Mutating a two-helix minibinder against a COQ10 START domain protein

The starting design is a 70-residue minibinder with two helices, modeled against a bacterial coenzyme Q-binding protein COQ10 START domain-containing protein.

Target sequence: MPHIAEKRRLPWSPEQMFDLVADVRRYPEFLPWVVATRIRSENESEMIADMLVGFSALKEKFTSRVRFDRPRGIVVEYLDGPLRKLENNWAFAPDGEGGCIVDFQVDFAFRNVIFEKLAGQYLDSAFRKMVAAFETRAEALYGSSRSSATSVA

Starting design: DDKKELKREMLSALLVVLMSIAQYAIAMAMYSSSSSGDSSSDDIRELAEEILEEIFEEMVEPIEKLFEEQ

Backbone model:
């Protein structure tokens, strides 16, 4: 079963990172393919949400269960949609300096086994390209100063 | 017809998976901007749209080849 994982240290606190990821109502604002969200039910530890995603002529609706353990983690399980399985695991741990170590994992399974093998190879590469592209463009747009201690050498 | 439906299902599944992994990359990019600004989500969304479109189109080609070889 395909699995994608990434771990990153950020200067935001675990609470800040959790609250950013947990705000499902705002997803259409920054996830361009998410057209709409509808919250079916919600309490402190769980949310059931429908999402409408679309790109070009493709439209798909899926239902997810979001389980909250603030500020330590979020588990998103896709209950109904075009996949056999999709589960996101987020973990937010203190880094000891007021920031956060973010651990992100995705497990997914396609209904077609042949496609799953092919897509799994492409999706890992696509994920890494996406992270790199966002890092590069964010540095260009927002100005990230990474001073080099070796600028003299 | 059956091939068209299978292809649509695969592309839809790909779209959903890409959306899921893009959430991570977008969250990382949002760290670079103030969470209080109204315009910060628009900037990040525009960046995400450009990157996701490029990646999706790149991944469609292997899927198209899969159906051509059948």
């Amino acid at each position: 079963m395909p699995h994608i994982a990434e771990k990153r240290r950020l200067p935001w606190s675990p609470e800040q990172m959790f609250d950013l990821v947990a705000d499902v109502r705002r997803y259409p604002e920054f996830l361009p393919w998410v057209v709409a969200t509808r919250i079916r039910s919600e309490n402190e530890s769980e949310m059931i949400a429908d999402m409408l995603v679309g790109f070009s002529a493709l439209k798909e609706k899926f239902t997810s269960r979001v389980r909250f353990d603030r500020p330590r983690g979020i588990v998103v399980e896709y209950l109904d949609g075009p996949l056999r399985k999709l589960e996101n695991n987020w973990a937010f741990a203190p880094d000891g300096e007021g920031g956060c170590i973010v651990d992100f994992q995705v497990d997914f399974a396609f209904r077609n086994v042949i496609f799953e093998k092919l897509a799994g190879q492409y999706l890992d590469s696509a994920f890494r390209k996406m992270v790199a592209a966002f890092e590069t463009r964010a540095e260009a747009l927002y100005g990230s100063s990474r001073s080099s201690a070796t600028s003299v050498a | 017809d059956d091939k068209k439906e299978l292809k649509r299902e695969m592309l839809s599944a790909l779209l959903v998976v890409l959306m899921s992994i893009a959430q991570y990359a977008i969250a990382m990019a949002m760290y670079s901007s103030s969470s209080s600004g109204d315009s910060s989500s628009d900037d990040i969304r525009e960046l995400a749209e450009e990157i996701l479109e490029e990646i999706f189109e790149e991944m469609v080609e292997p899927i198209e080849k899969l159906f051509e070889e059948q």

The binder's first helix lies along a largely hydrophobic site formed by the target's strands, loops and helices. Its second helix rests against target Pro32, Trp33, Met130 and Phe134, and salt bridges flank the site. All structures here are computed models, and all binding outcomes are predictions drawn from them, not measurements. Each mutant is built on and compared with the working design, the best so far.

1. What happens when binder alanine 22 goes to glycine, glutamine 23 to alanine and alanine 48 to serine? Predicted binding is reduced, and the pose is uncertain. Originally these positions graze target Met130, touch Tyr27, and pack against Pro32 and Phe134, respectively. Glycine may loosen the helix, but the new contacts cannot be read.

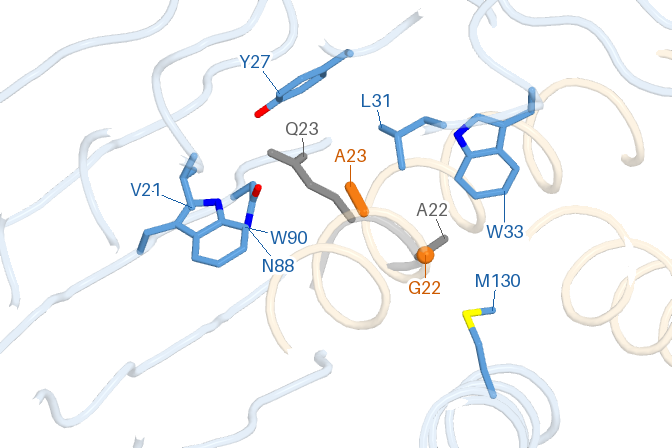
Binder glutamine 23 to alanine and alanine 22 to glycine near target Tyr27 and Met130, with old side chains gray, new ones orange and target residues blue. Here and below, any dashes link polar atoms that lie close in one sampled model; the text goes by what most predictions agree on, which may be fewer bonds.

2. How does the binder respond to valine 17 to leucine, alanine 25 to leucine and arginine 45 to serine? Predicted binding is essentially unchanged, so the working design stays. Position 17 keeps target Phe108 and Leu123 but loses Leu83 and Phe110, while position 25 retains Met130 and Phe134. Binder Ser45 hydrogen-bonds to the target backbone at Phe30 instead of Pro28 and Pro32.

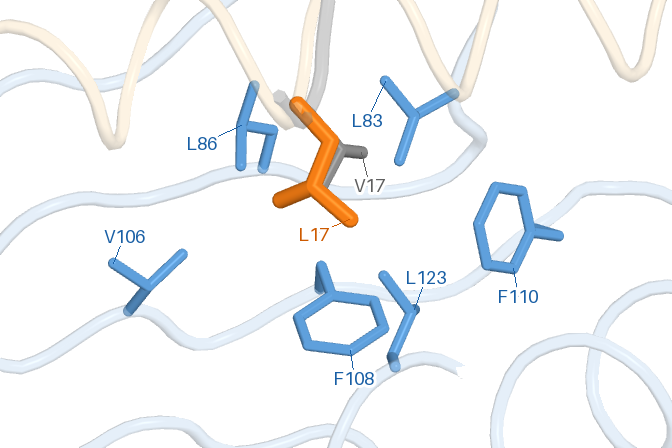
Binder valine 17 to leucine among target Leu83, Phe108, Phe110 and Leu123.

3. What does leucine 18 to methionine do alone? It is predicted to strengthen binding and enters the working design. Binder Met18 keeps target Trp33 but loses Leu123, and binder Asp38 gains target Tyr142. A flexible, unbranched chain may fit more comfortably, though the contacts do not clearly explain the gain.

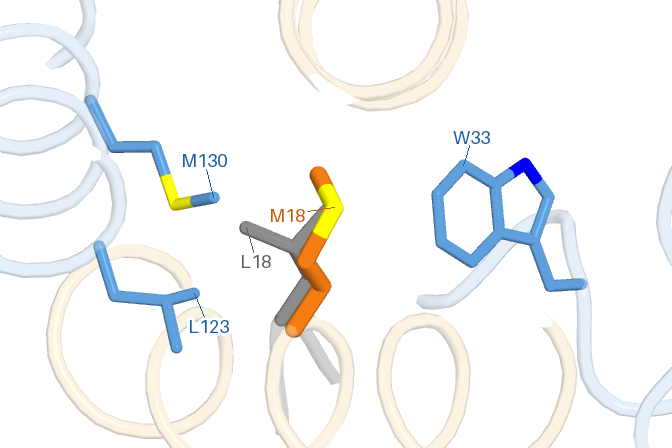
Binder leucine 18 to methionine near target Trp33, Leu123 and Met130.

4. And serine 33 to tryptophan? Predicted binding is reduced. The ring adds target Leu141 to the existing Tyr142 contact, but binder Ile44 loses target Phe30, and binder Arg45 loses its hydrogen bond to target Leu31. The bulk may displace the second helix.

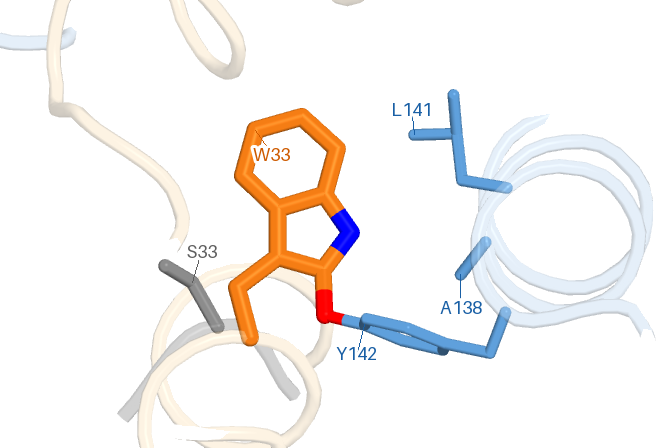
Binder serine 33 to tryptophan beside target Ala138, Leu141 and Tyr142.

5. What follows from alanine 13 to phenylalanine, alanine 25 to methionine and methionine 28 to arginine? Predicted binding is sharply reduced, with no reliable pose. Binder Ala13 normally sits against target Pro82, Leu83 and Phe110, where a ring may not fit. Binder Met28 touches target Arg8 and Leu10, so arginine could bring charge repulsion. Position 25 is harder to blame on size, since a leucine mutant held level.

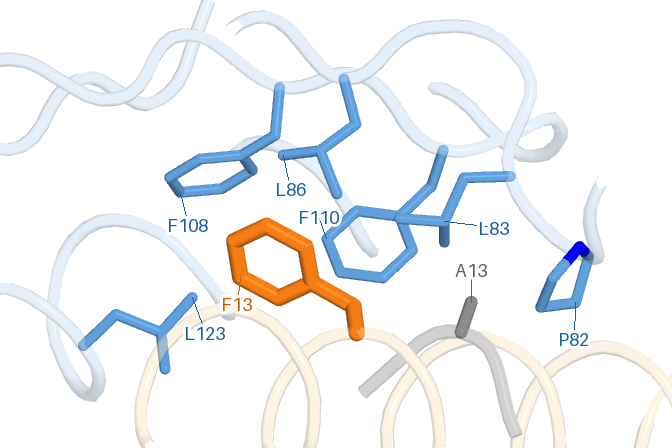
Binder alanine 13 to phenylalanine near target Pro82, Leu83 and Phe110.

6. How do tyrosine 31 to phenylalanine, serine 36 to valine and isoleucine 51 to methionine fare? Together they are predicted to weaken binding. Position 31 trades target Pro11 for Leu20 and a backbone hydrogen bond to Trp12. Position 36 leaves target Tyr142, and position 51 trades Phe134 for Lys129. Either lost aromatic contact could matter.

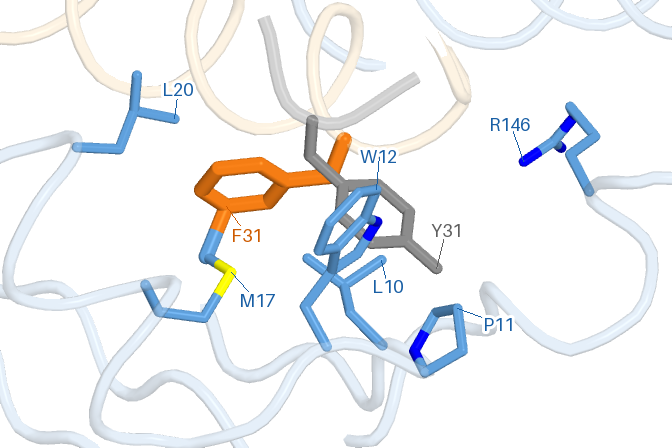
Binder tyrosine 31 to phenylalanine near target Leu10, Pro11, Trp12 and Leu20.

7. What about leucine 6 to glutamine with arginine 45 to tyrosine? Predicted binding is reduced. Position 6 gives up only a glancing contact with target Asn112. Binder Tyr45 packs against target Glu29, Phe30 and Pro32 without arginine's hydrogen bonds to the backbone of Pro28 and Leu31, so packing may be a poor substitute.

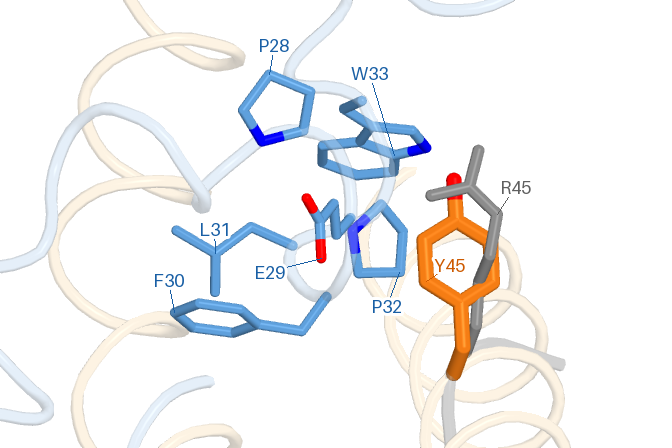
Binder arginine 45 to tyrosine beside target Pro28, Phe30, Leu31 and Pro32.

8. What comes of valine 17 to isoleucine and isoleucine 26 to valine? The pair is predicted to weaken binding. Position 17 keeps its partners, while the shorter position 26 holds target Phe30 and Leu31 but loses Phe134. Binder Val16 also loses target Leu83, suggesting a shifted helix, though neither mutation can be singled out.

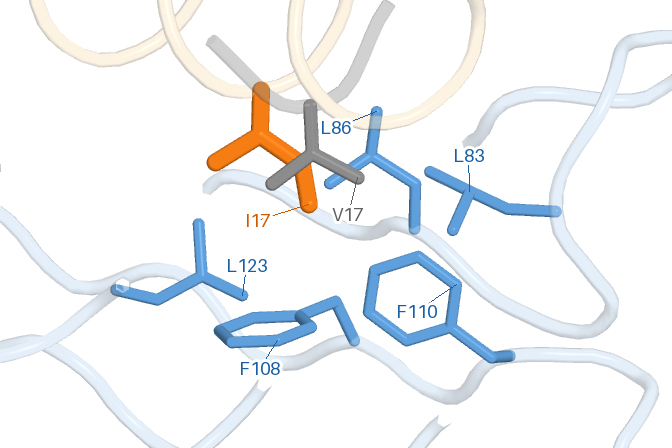
Binder valine 17 to isoleucine among target Leu83, Phe108, Phe110 and Leu123.

9. How does tyrosine 24 to phenylalanine combine with isoleucine 51 to leucine? Predicted binding is reduced. Binder Phe24 stays among target Trp90, Phe104 and Phe127, but without a hydroxyl it cannot hydrogen-bond to Arg8. Position 51 loses target Met130. Either loss could contribute.

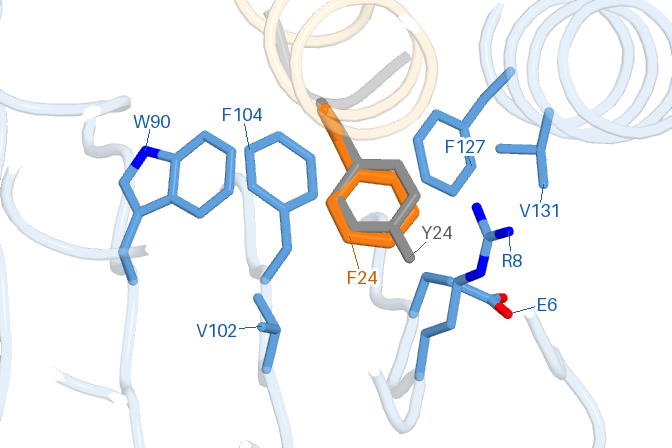
Binder tyrosine 24 to phenylalanine near target Arg8, Trp90, Phe104 and Phe127.

10. What is the effect of serine 20 to threonine, serine 32 to lysine and leucine 52 to methionine? Predicted binding is improved, and all three join the working design. Position 20 swaps its hydrogen bond with target Asn88 for packing, keeps Leu86 and reaches Val106. Binder Lys32 replaces a hydrogen bond to target Arg146 with a salt bridge to Glu139, while position 52 keeps its partners. The added methyl and charge pairing are both plausible contributors.

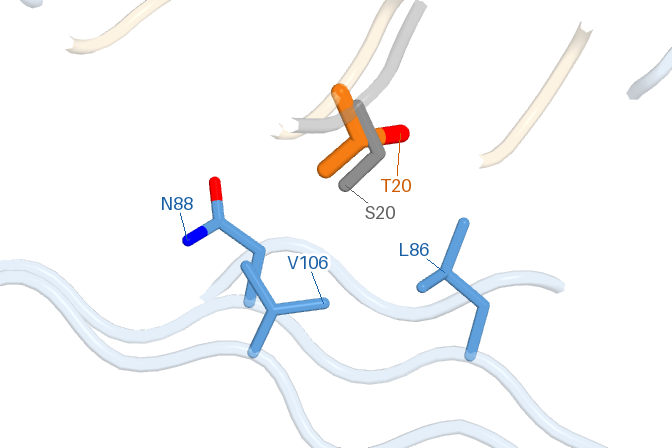
Binder serine 20 to threonine beside target Leu86, Asn88 and Val106.

11. Where do methionine 19 to tyrosine, tyrosine 24 to tryptophan and tyrosine 31 to lysine lead? They are predicted to weaken binding greatly. Position 19 leaves target Trp33 for Val34, Met51 and Phe62. Position 24 gains target Arg8 and Val102 but loses Val131, and position 31 leaves Leu10 and Pro11. Larger side chains may crowd the site, and lysine's charge may sit badly near target Met17 and Leu20.

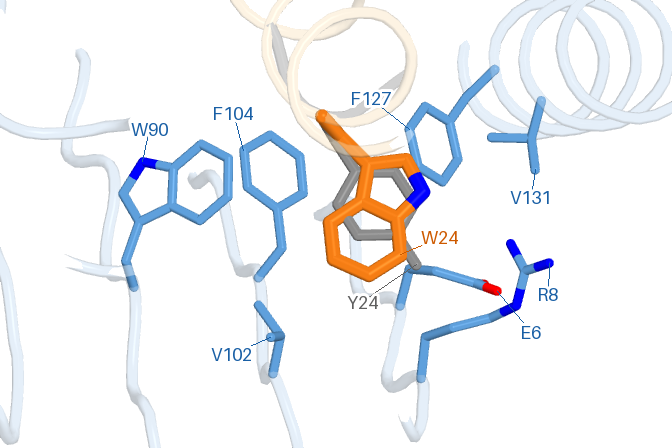
Binder tyrosine 24 to tryptophan among target Trp90, Val102, Phe104 and Val131.

12. What results from alanine 48 to serine with leucine 66 to phenylalanine? Predicted binding is improved, and both are carried forward. Binder Ser48 loses target Pro32 but keeps Phe134 and hydrogen-bonds to the Phe30 backbone. Position 66, previously without a steady partner, reaches target Ile114. Ser48 also appeared in the first mutant, whose loss may therefore stem from its other mutations.

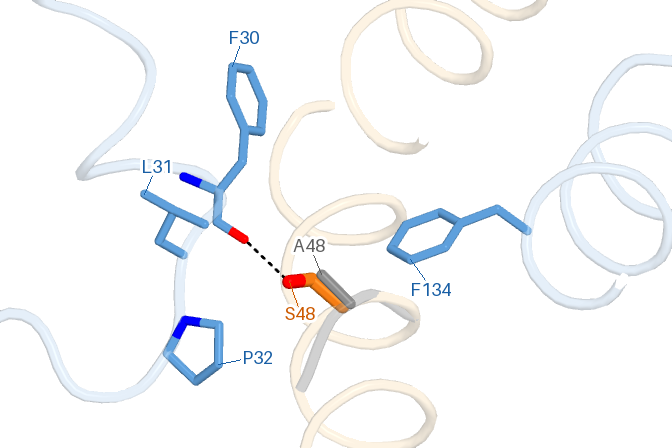
Binder alanine 48 to serine near target Phe30, Pro32 and Phe134.

13. How does the design take glutamate 9 to glycine, alanine 22 to leucine and isoleucine 63 to glutamate? Predicted binding is greatly reduced. Position 9 loses its salt bridge to target Arg111, and the newly charged position 63 leaves Phe115. Binder Leu22 adds target Leu31 and Phe134 to Met130, which may reflect crowding more than a better fit.

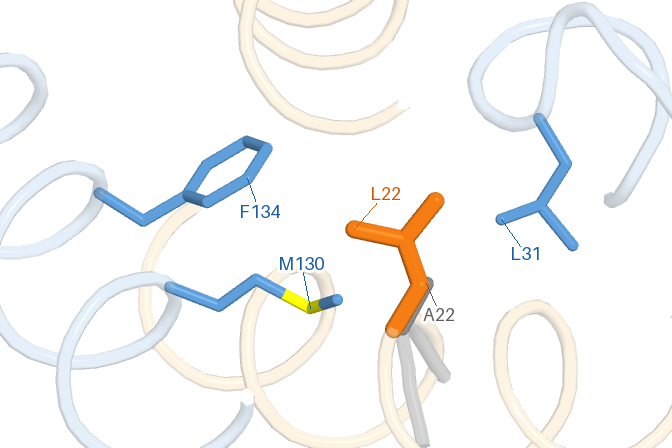
Binder alanine 22 to leucine among target Leu31, Met130 and Phe134.

14. What about aspartate 38 to proline, glutamate 53 to arginine and phenylalanine 66 to leucine? This mutant is predicted to weaken binding. Position 38, in the binder's loop, loses target Tyr142, while positions 53 and 66 keep Phe55 and Ile114. A stiffer loop or the smaller side chain at 66 could be responsible.

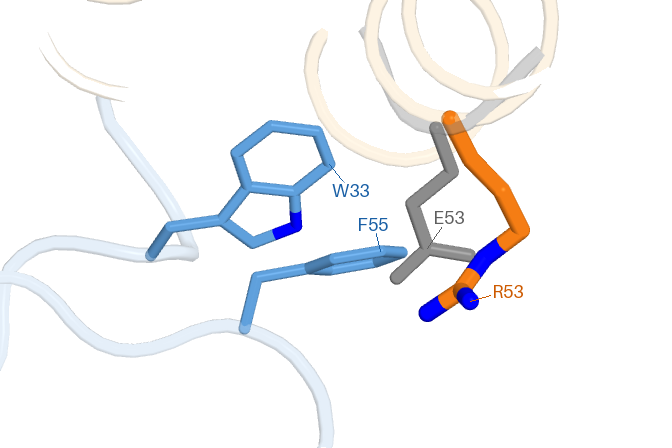
Binder glutamate 53 to arginine near target Trp33 and Phe55.

15. What do isoleucine 26 to methionine, isoleucine 44 to tyrosine and arginine 45 to asparagine do? Predicted binding is reduced by a large margin. Position 26 keeps its partners, but position 44 leaves target Phe30 for Ala138, Leu141 and Tyr142. Binder Asn45 also leaves target Phe30 and hydrogen-bonds to the Glu29 backbone instead of Pro28 and Leu31. The serine mutant at 45 kept Phe30 and held level, hinting that this contact matters.

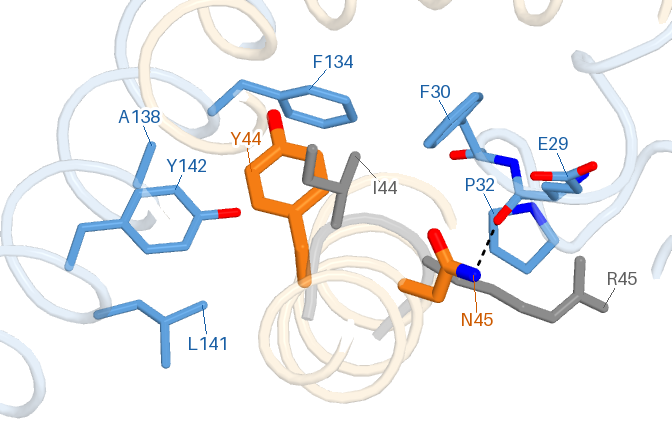
Binder arginine 45 to asparagine and isoleucine 44 to tyrosine near target Glu29, Phe30 and Tyr142.

16. How do leucine 11 to proline, methionine 19 to leucine and glutamate 50 to threonine turn out? The combination is predicted to weaken binding. Binder Pro11 still touches target Leu58, but proline tends to disrupt helices. Position 19 adds target Val34, while position 50 loses its salt bridge to Arg137, another possible cost.

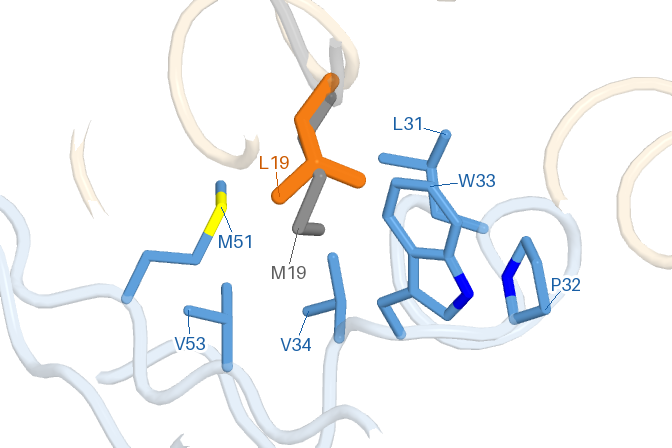
Binder methionine 19 to leucine near target Leu31, Trp33, Val34 and Val53.

17. What happens with methionine 30 to phenylalanine and serine 36 to methionine? Predicted binding is reduced. Position 30 moves from target Leu20 and Phe30 to Phe134, Ala138 and Tyr142, perhaps because the ring cannot fit the original spot. Position 36 loses target Tyr142, as it did with valine.

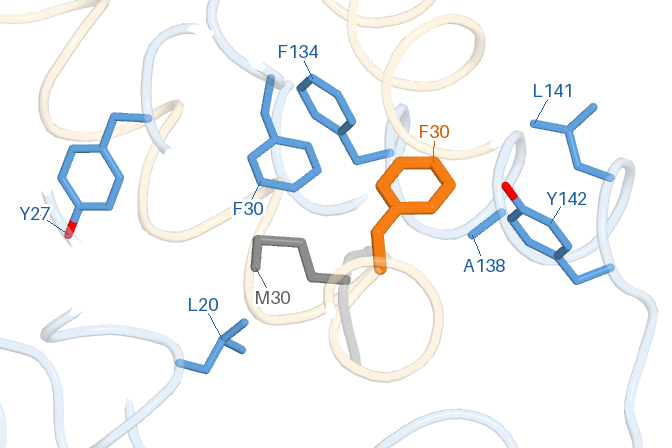
Binder methionine 30 to phenylalanine near target Leu20, Phe30, Phe134 and Tyr142.

18. What does leucine 47 to aspartate do by itself? It is predicted to weaken binding. Binder Asp47 forms a salt bridge with target Arg137 but loses leucine's packing against Phe134 and Leu141. Hydrophobic cover appears to be worth more here than a charge pair.

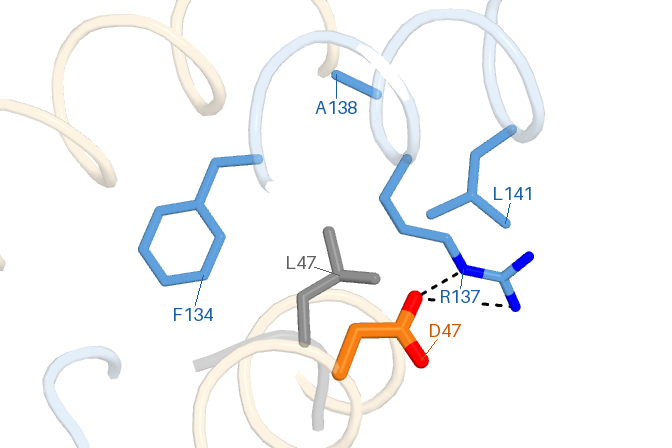
Binder leucine 47 to aspartate beside target Phe134, Arg137 and Leu141.

19. How do isoleucine 21 to leucine, isoleucine 26 to valine and proline 62 to methionine fare? They are predicted to strengthen binding and enter the working design. Position 21 keeps target Phe127 and trades Met130 for Ile4, Phe104 and Val106. Binder Met62 adds target Phe115 and Leu118 to Tyr122, and removing proline may steady the helix. Position 26 again loses target Phe134, so valine may simply be tolerated.

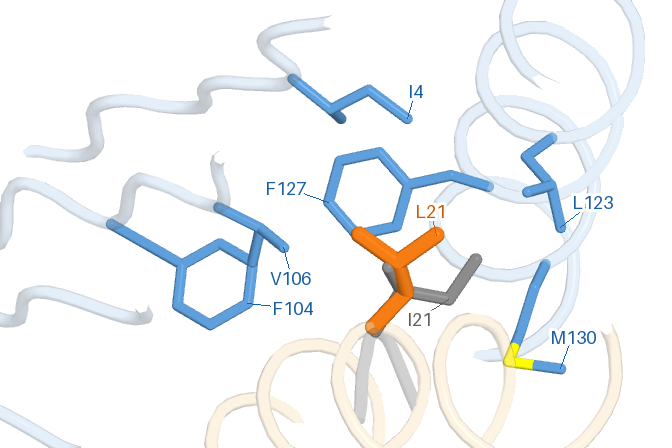
Binder isoleucine 21 to leucine among target Ile4, Phe104, Val106 and Phe127.

This last mutant is the best overall, with a confidently modeled interface and predicted binding much stronger than at the start. It carries Met18, Thr20, Leu21, Val26, Lys32, Ser48, Met52, Met62 and Phe66, of which only Met18 was introduced alone.

Final design: DDKKELKREMLSALLVVMMTLAQYAVAMAMYKSSSSGDSSSDDIRELSEEIMEEIFEEMVEMIEKFFEEQ

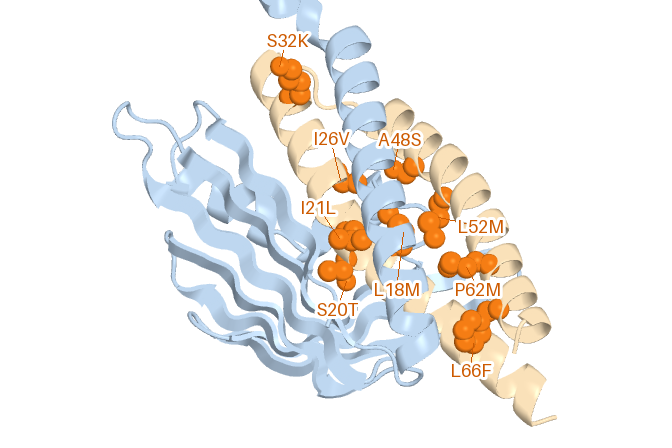
The final complex, with the target pale blue, the binder pale orange and side chains that differ from the start as orange spheres.

For this target, the predictions favor a closely fitted hydrophobic first helix. Binder Val17, Met18, Met19 and Leu21 supply nonpolar packing, Thr20 reaches target Val106, and Tyr24 sits among target Trp90, Phe104 and Phe127. Alanine suits binder positions 13 and 22, and Met30 and Tyr31 cover the region around target Leu10 and Leu20.

On the second helix, they favor Leu47 and Ile51 against target Phe134, Ile44, Arg45 and Ser48 against target Phe30, and Met62, Ile63 and Phe66 against target Phe115. At the edges, the favored design pairs binder Arg8, Glu9 and Lys32 with target Glu60, Arg111 and Glu139.

The predictions disfavor tryptophan at binder position 33 and aspartate at 47. Less certainly, because these mutations came in groups, they argue against bulkier side chains at 13, 22, 24 and 30, hydrophobic replacements for Ser36, charges on hydrophobic contacts, and new glycine or proline in the first helix.